Q: The target is a DUF768 domain-containing protein from Aquisalinus: MSERASNFLADWIGKHVHQVPEGEREQKAEQLTEQCLEDARAQGIHADELNNATQTGLHHYILAELGGIELPPH

The starting antibody Fv, its heavy (HC) and light (LC) chains each numbered sequentially, is: VH: EVQLVESGGGLVQPGGSLRLSCAASGFDIDDYEMHWVRQAPGKGLEWVASINPSEGSTYYADSVKGRFTISADTSKNTAYLQMNSLRAEDTAVYYCARAPRYRAPDDLDYWGQGTLVTVSS VL: DIQMTQSPSSLSASVGDRVTITCRASQSIYSFLAWYQQKPGKAPKLLIYSASKLQSGVPSRFSGSRSGTDFTLTISSLQPEDFATYYCQQDYLDEKYTFGQGTKVEIK

Predicted structure:
Amino acid sequence: MSERASNFLADWIGKHVHQVPEGEREQKAEQLTEQCLEDARAQGIHADELNNATQTGLHHYILAELGGIELPPH
Amino acid sequence: EVQLVESGGGLVQPGGSLRLSCAASGFDIDDYEMHWVRQAPGKGLEWVASINPSEGSTYYADSVKGRFTISADTSKNTAYLQMNSLRAEDTAVYYCARAPRYRAPDDLDYWGQGTLVTVSS
Amino acid sequence: DIQMTQSPSSLSASVGDRVTITCRASQSIYSFLAWYQQKPGKAPKLLIYSASKLQSGVPSRFSGSRSGTDFTLTISSLQPEDFATYYCQQDYLDEKYTFGQGTKVEIK
């Protein structure tokens, strides 16, 4: 597992991914995944390296993030 | 002004070895990915191998994995393809090409003229 | 492994015709696809990168598009110098820079 890919991904998610309504998530996930791959490639981080920095693969990881942080019941 | 010049092709018997060279000028190979792509006579293009010289990462097509080794010597601005255990189906023109590392996506924007490898008894 | 299925394998066309060549990926490659032109006896030349972006110096009659895993190269008005073989290539996965089988464009 690549430390540089993990660090890139954490920073990138924090800057670009925000919670969106459920009906918008799949399309937004595809757009953000492509953008993330492009931004990573510009730093020399290739798709396999970035996908392997997640348990689920990049697309599913971003899709989960768009569902937002699990909000604790209050 | 960007040039890639392949050399080292020739006639070899099955089971033999050849080493191809790709001499680059007009750019520093340390800033690019270097690729080998081959084309059998009358056939299409087949990607063979790539190297990122700055990181040392290498990748191979399944058809050559274990038999071919890509390498680079950045001090000579040259990439190499060591081909061992050659087979008749390795007969092809071998092109060297580069891809920009820091322009996504990768694309083979400059190619050499190719060098012919013929594997025949 | 990502398979690139290119069609047709050949076509005949006249100068001035609109020509369309397609490439289908066996899985999503997003827009990480390039198109190359190869004339007889010469090395391939990059035409289109990122599915739809024109490489510098390539005439504007060439265009590329994507619909899901289907990619299209279009020549809006075929010129005599466009008779060549065209290849698509995925560059999404580093382990497999896969080319399509090629499409030969010939004079009718």
């Amino acid at each position: 597992m690549s430390e540089r890919a993990s660090n890139f991904l954490a920073d990138w998610i924090g800057k670009h991914v925000h919670q969106v309504p459920e009906g918008e998530r799949e399309q937004k996930a595809e757009q953000l995944t492509e953008q993330c791959l492009e931004d990573a490639r510009a730093q020399g981080i290739h798709a396999d390296e970035l996908n392997n920095a997640t348990q689920t693969g990049l697309h599913h990881y971003i899709l989960a993030e768009l569902g937002g942080i699990e909000l604790p019941p209050h | 002004e960007v040039q890639l010049v392949e050399s080292g092709g020739g006639l070899v018997q099955p089971g033999g070895s050849l080493r191809l060279s790709c001499a680059a000028s007009g750019f520093d190979i340390d800033d690019y990915e270097m690729h080998w792509v081959r084309q059998a006579p009358g056939k299409g293009l087949e990607w063979v191998a790539s190297i990122n010289p700055s990181e040392g990462s290498t990748y191979y097509a399944d058809s050559v994995k274990g038999r071919f080794t890509i390498s680079a010597d950045t001090s000579k601005n040259t990439a190499y393809l060591q081909m061992n255990s050659l087979r008749a189906e390795d007969t092809a023109v071998y092109y060297c090409a580069r891809a920009p590392r820091y322009r996504a996506p990768d694309d083979l924007d400059y190619w050499g003229q190719g060098t012919l490898v013929t594997v025949s008894s | 492994d990502i398979q690139m299925t290119q069609s047709p394998s050949s076509l005949s066309a006249s100068v001035g015709d609109r020509v369309t060549i397609t490439c289908r990926a066996s899985q999503s490659i997003y827009s990480f696809l390039a198109w190359y032109q190869q004339k007889p006896g010469k090395a391939p030349k990059l035409l289109i990168y990122s599915a739809s972006k024109l490489q510098s110096g390539v005439p504007s009659r060439f265009s590329g598009s994507r619909s899901g895993t289907d990619f299209t190269l279009t020549i809006s008005s075929l010129q005599p110098e466009d008779f060549a073989t065209y290849y698509c290539q995925q560059d999404y996965l580093d382990e497999k820079y896969t080319f399509g089988q090629g499409t030969k464009v010939e004079i009718k």

All structures and binding changes here are computed predictions, not measurements.

Would HC R103→H with LC E95→T count as affinity-maturing?

A: Yes, predicted affinity improves, making this the current lead. In CDR-L3, LC E95 sits near target D48, acid beside acid. Neutral threonine hydrogen-bonds to that aspartate and rests against target H46. Relief of repulsion plausibly helps, though the replacements aren't tested separately. HC 103, in CDR-H3, has no stable contact either way.

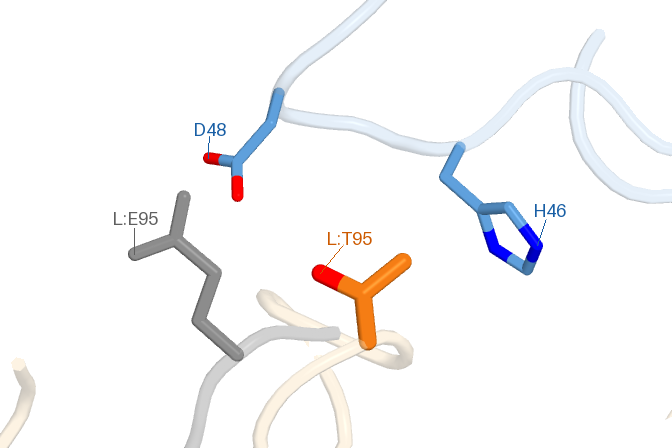
LC E95→T, with the old side chain gray, the new one orange, and target H46 and D48 blue. Here and below, any dashes link polar atoms that lie close in one sampled model; the discussion ignores those that don't recur across predictions.

Q: Suppose HC R101→Y and LC T95→M are introduced. What happens to binding?

A: It is predicted to weaken. In CDR-H3, HC 101 trades glancing contact with target R41 through G44 for a hydrogen bond to target R4. Methionine gives up threonine's packing on target H46 and bond to D48, which may outweigh that gain.

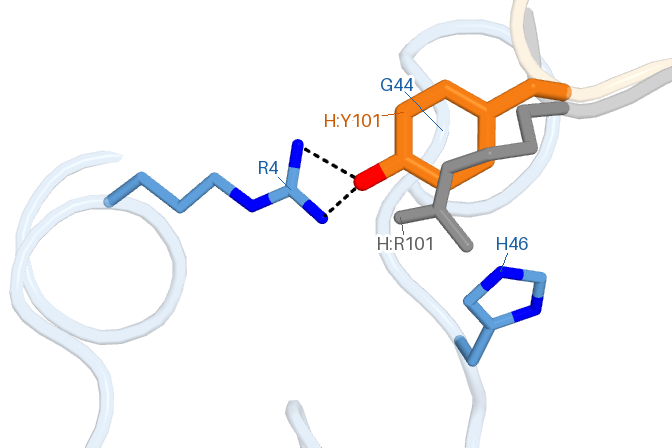
HC R101→Y near target R4, G44 and H46, with the old binder laid onto the new pose.

Q: In the model, does HC P105→F tighten or loosen the complex?

A: It tightens the modelled complex and becomes the current lead. This CDR-H3 proline makes no lasting contact, whereas phenylalanine lies against target E38, as neighboring HC A104 now does. The added packing seems to outweigh a lost salt bridge between LC D91 and target R41.

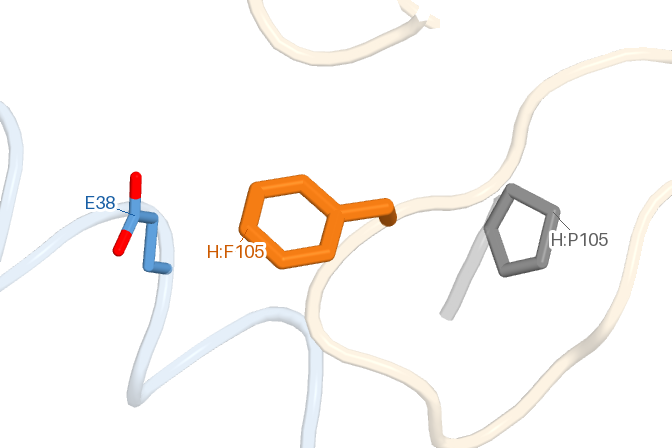
HC P105→F beside target E38, with the old binder laid onto the new pose.

Q: Claim: LC Y92→L binds better than the current lead. Agree or disagree?

A: Agree, it is predicted to bind better and is carried forward. Leucine keeps this CDR-L3 position's backbone hydrogen bond to target R41 but loses tyrosine's contacts with target L37 and N51. Framework LC R66 also loses its salt bridge to target E34, so the contacts don't explain the gain.

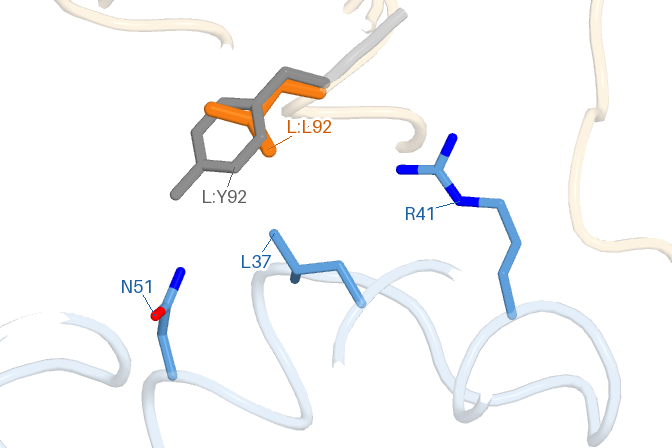
LC Y92→L with target L37, R41 and N51.

Q: Would HC Y59→N with HC Y102→L mature affinity?

A: No, predicted affinity erodes sharply. In CDR-H2, the shorter asparagine loses tyrosine's packing against target H46. In CDR-H3, leucine shifts contact from target Q43 and G44 to A42 and Q43. Broad aromatic rings may cover this surface better, but either replacement could be responsible.

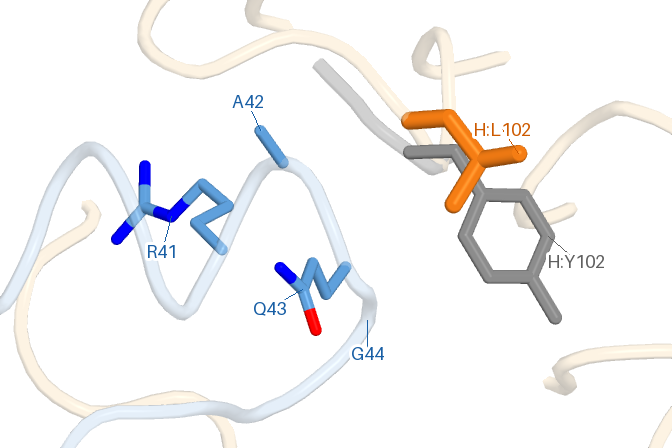
HC Y102→L with target R41, A42, Q43 and G44.

Q: Suppose HC A99→D goes in. What happens?

A: Binding is expected to weaken greatly. Neither side chain at this CDR-H3 position holds a target contact, yet HC D106 loses its packing and salt bridge with target R41, and LC Y30 its hydrogen bond to target H59. A charge at the loop's base may disturb the binding surface indirectly.

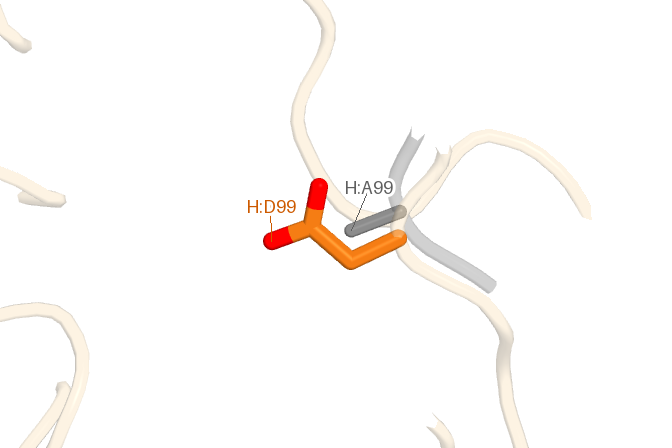
HC A99→D, with no target residue close enough to draw.

Q: Does LC Y30→F tighten or loosen the modelled complex?

A: It loosens it greatly in the model. The CDR-L1 ring still lies along target E30, T33, E34 and L37, but without the hydroxyl it cannot hydrogen-bond to target H59. That is the only contact lost, suggesting it matters a great deal.

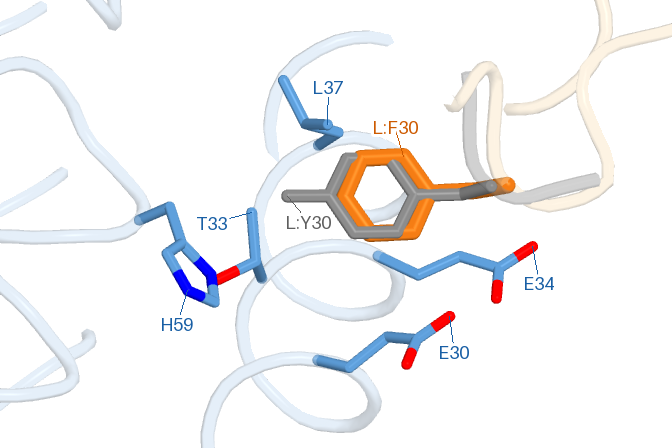
LC Y30→F with target E30, T33, E34, L37 and H59.

Q: Claim: LC Y30→H beats the current lead. Agree or disagree?

A: Disagree; predicted binding is far worse, and the antibody cannot be placed reliably. Histidine can form hydrogen bonds, but it may be too short to both cover the helix and reach target H59 as tyrosine does.

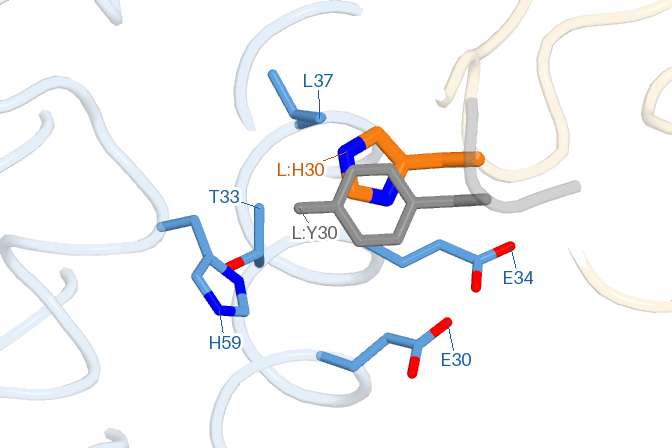
LC Y30→H with target E30, T33, E34, L37 and H59.

Q: Would LC F32→Y with LC D94→Y be affinity-maturing?

A: No, computed affinity falls steeply, and the new contacts are uncertain. In the current lead, LC F32 of CDR-L1 nestles against target E34, L37, E38 and R41, while LC D94 of CDR-L3 forms a salt bridge with target R41 and a hydrogen bond with H46. The added hydroxyl may crowd a snug site, the lost charge may cost, or both.

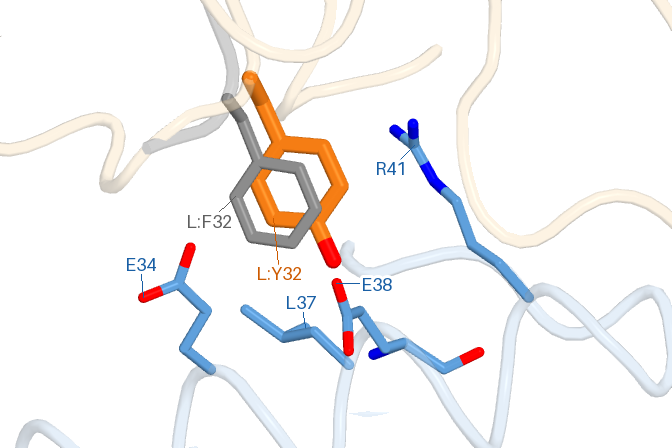
LC F32→Y with target E34, L37, E38 and R41.

Q: Suppose a design carries HC E55→R and LC L92→S. How does it bind?

A: Much more weakly, by prediction, with no dependable arrangement. HC E55 in CDR-H2 forms a salt bridge with target R4, so arginine could turn attraction into repulsion. Serine could in principle keep leucine's backbone bond to target R41, but its share of the loss is unknown.

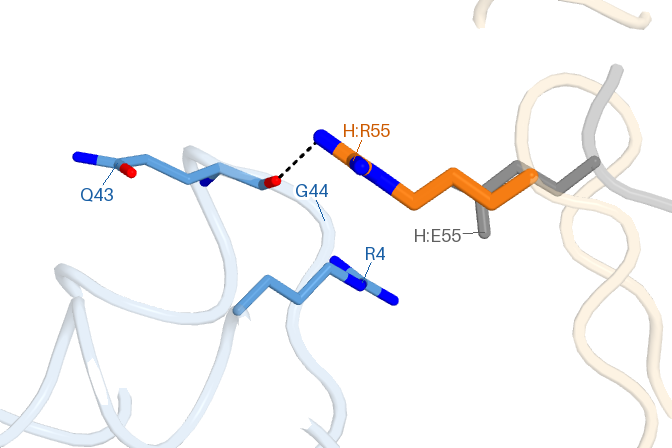
HC E55→R with target R4, Q43 and G44.

Q: Does LC F32→L tighten or loosen the complex?

A: The modelled complex loosens greatly, and its geometry becomes unreliable. Leucine is still hydrophobic, so the result suggests that the patch formed by target E34, L37, E38 and R41 needs phenylalanine's larger, flat face.

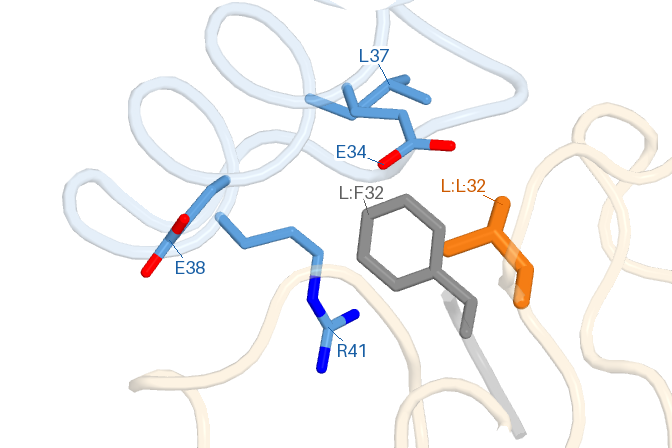
LC F32→L with target E34, L37, E38 and R41.

Q: Claim: LC D91→L improves on the current lead. Agree or disagree?

A: Disagree; it is predicted to bind far worse. Its CDR-L3 backbone still bonds to target R41, and LC R66 regains its salt bridge to target E34. But HC Y102 leaves target Q43 and G44, and LC Y30 loses target H59. A hydrophobic side chain here may unsettle the surrounding loops.

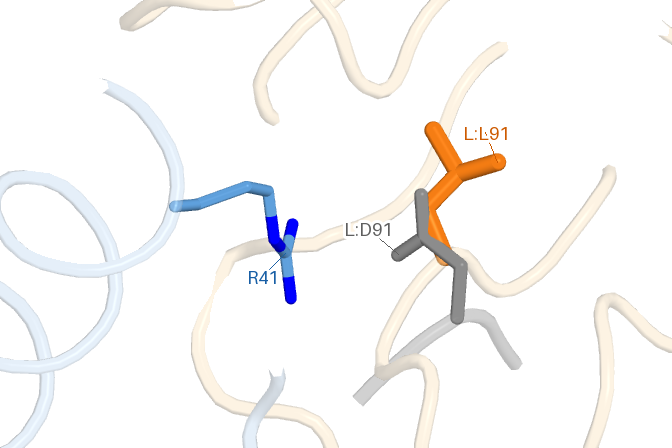
LC D91→L beside target R41.

Q: Would HC A104→D with LC Y30→D mature affinity?

A: No, predicted affinity erodes severely, leaving no trustworthy structure. In the current lead, HC A104 touches target E38, and LC Y30 lies against target E30 and E34. Both replacements would put acid beside acid, and the second also removes the tyrosine ring and hydroxyl. Either could account for the drop.

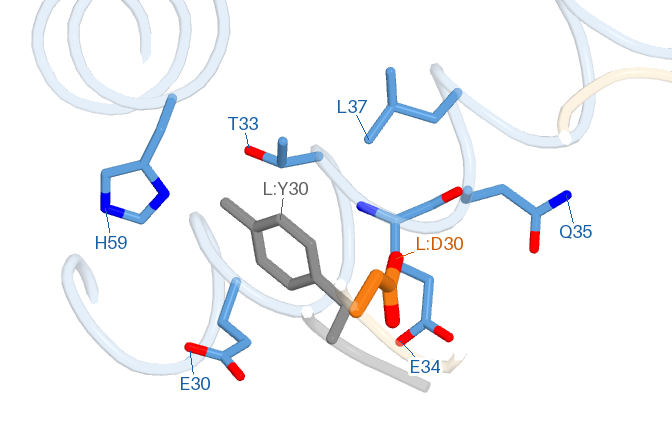
LC Y30→D near target E30, T33, E34, L37 and H59, with the variant laid onto the earlier design's pose.

Q: Suppose HC N52→S and LC Y97→L are introduced. What happens?

A: Predicted binding improves, and this design becomes the current lead. Neither original residue has a stable target contact. The CDR-H2 serine just grazes target H46, and the CDR-L3 leucine stays unengaged, but LC D91 regains its salt bridge to target R41. The benefit may be indirect and can't be assigned to either replacement alone.

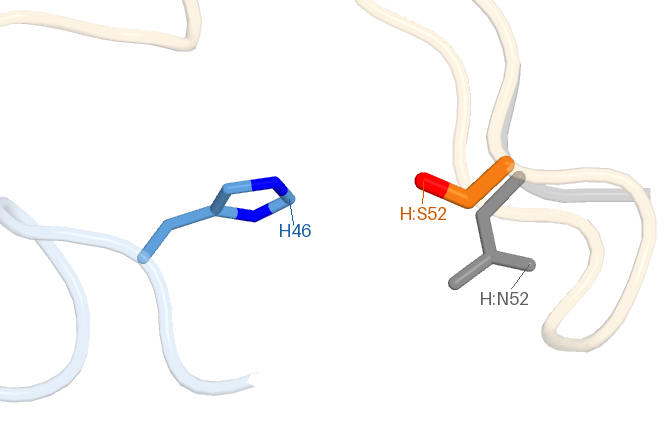
HC N52→S beside target H46.

Q: Does HC R101→S tighten or loosen the complex?

A: It loosens the modelled complex greatly. Although near the like charge of target R4, arginine packs against target G44 and hydrogen-bonds to its backbone. Serine loses that hold, and HC Y59, LC Y30 and LC F32 each shed a contact. Arginine's reach appears to be worth the repulsion.

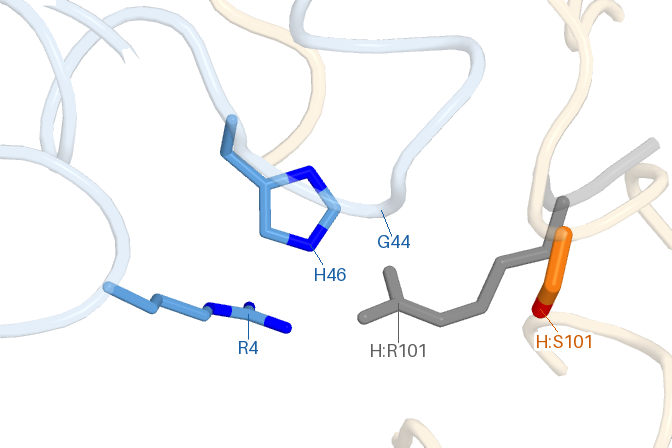
HC R101→S with target R4, G44 and H46.

Q: Claim: LC D91→Q with LC L92→W outbinds the current lead. Agree or disagree?

A: Disagree; computed binding is far worse. Both positions lose their backbone bonds to target R41, and neutral glutamine also forfeits the salt bridge. LC L93 picks up target L37 and D48, hinting that the bulkier pair shifts CDR-L3.

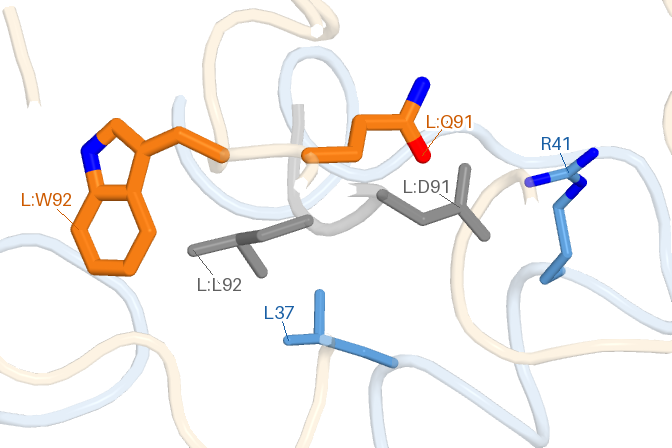
LC L92→W and LC D91→Q with target L37 and R41.

Q: Would HC S52→V be affinity-maturing?

A: No, predicted affinity stays about flat, so serine remains. Both side chains only brush target H46, which may explain the tolerance. HC D106 loses its packing against target R41 at no evident cost.

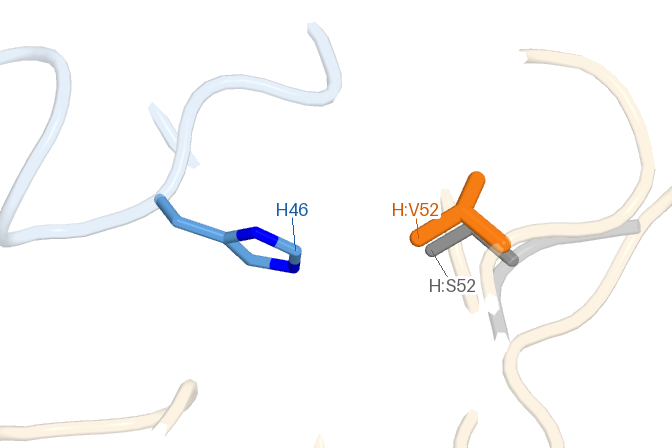
HC S52→V beside target H46.

Q: Which design is best overall?

A: The one carrying HC N52→S, R103→H and P105→F with LC Y92→L, E95→T and Y97→L. It is predicted to bind far better than the start, with a confidently modelled interface: VH: EVQLVESGGGLVQPGGSLRLSCAASGFDIDDYEMHWVRQAPGKGLEWVASISPSEGSTYYADSVKGRFTISADTSKNTAYLQMNSLRAEDTAVYYCARAPRYHAFDDLDYWGQGTLVTVSS VL: DIQMTQSPSSLSASVGDRVTITCRASQSIYSFLAWYQQKPGKAPKLLIYSASKLQSGVPSRFSGSRSGTDFTLTISSLQPEDFATYYCQQDLLDTKLTFGQGTKVEIK

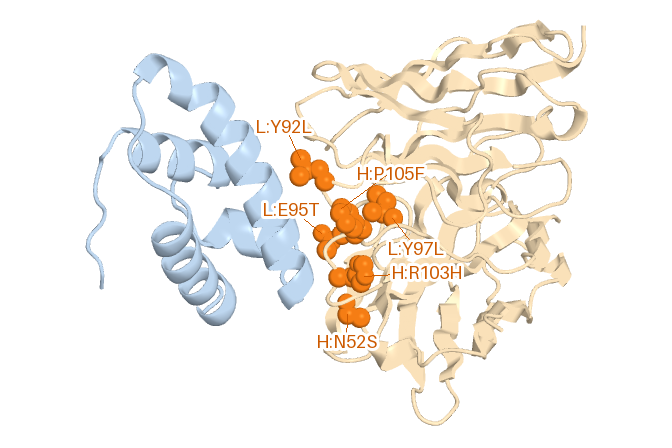
The whole final complex, target pale blue and binder pale orange, with side chains that differ from the start as orange spheres.

Q: What does this target want from a binder?

A: The predictions favor surrounding target R41 with acids at LC 91, LC 94 and HC 106, plus backbone hydrogen bonds from LC 91 and 92. Along the target helix from E30 to E38, they favor aromatic rings: phenylalanine at LC 32 and HC 105, and tyrosine at LC 30, whose hydroxyl reaches target H59.

Around target G44 and H46, they favor keeping HC R101, HC Y102 and HC Y59, with a small, neutral hydrogen-bonding residue such as threonine at LC 95 facing target D48. HC E55 supplies the acid for target R4. Several of these preferences rest only on paired replacements, so they are less certain.

The predictions argue against acids facing the target's acidic patches, trimming the CDR-L1 aromatics or HC R101, and replacing LC D91. Even positions with little contact need care: HC 52 accepts serine or valine, but aspartate at HC 99 is predicted to cost a great deal.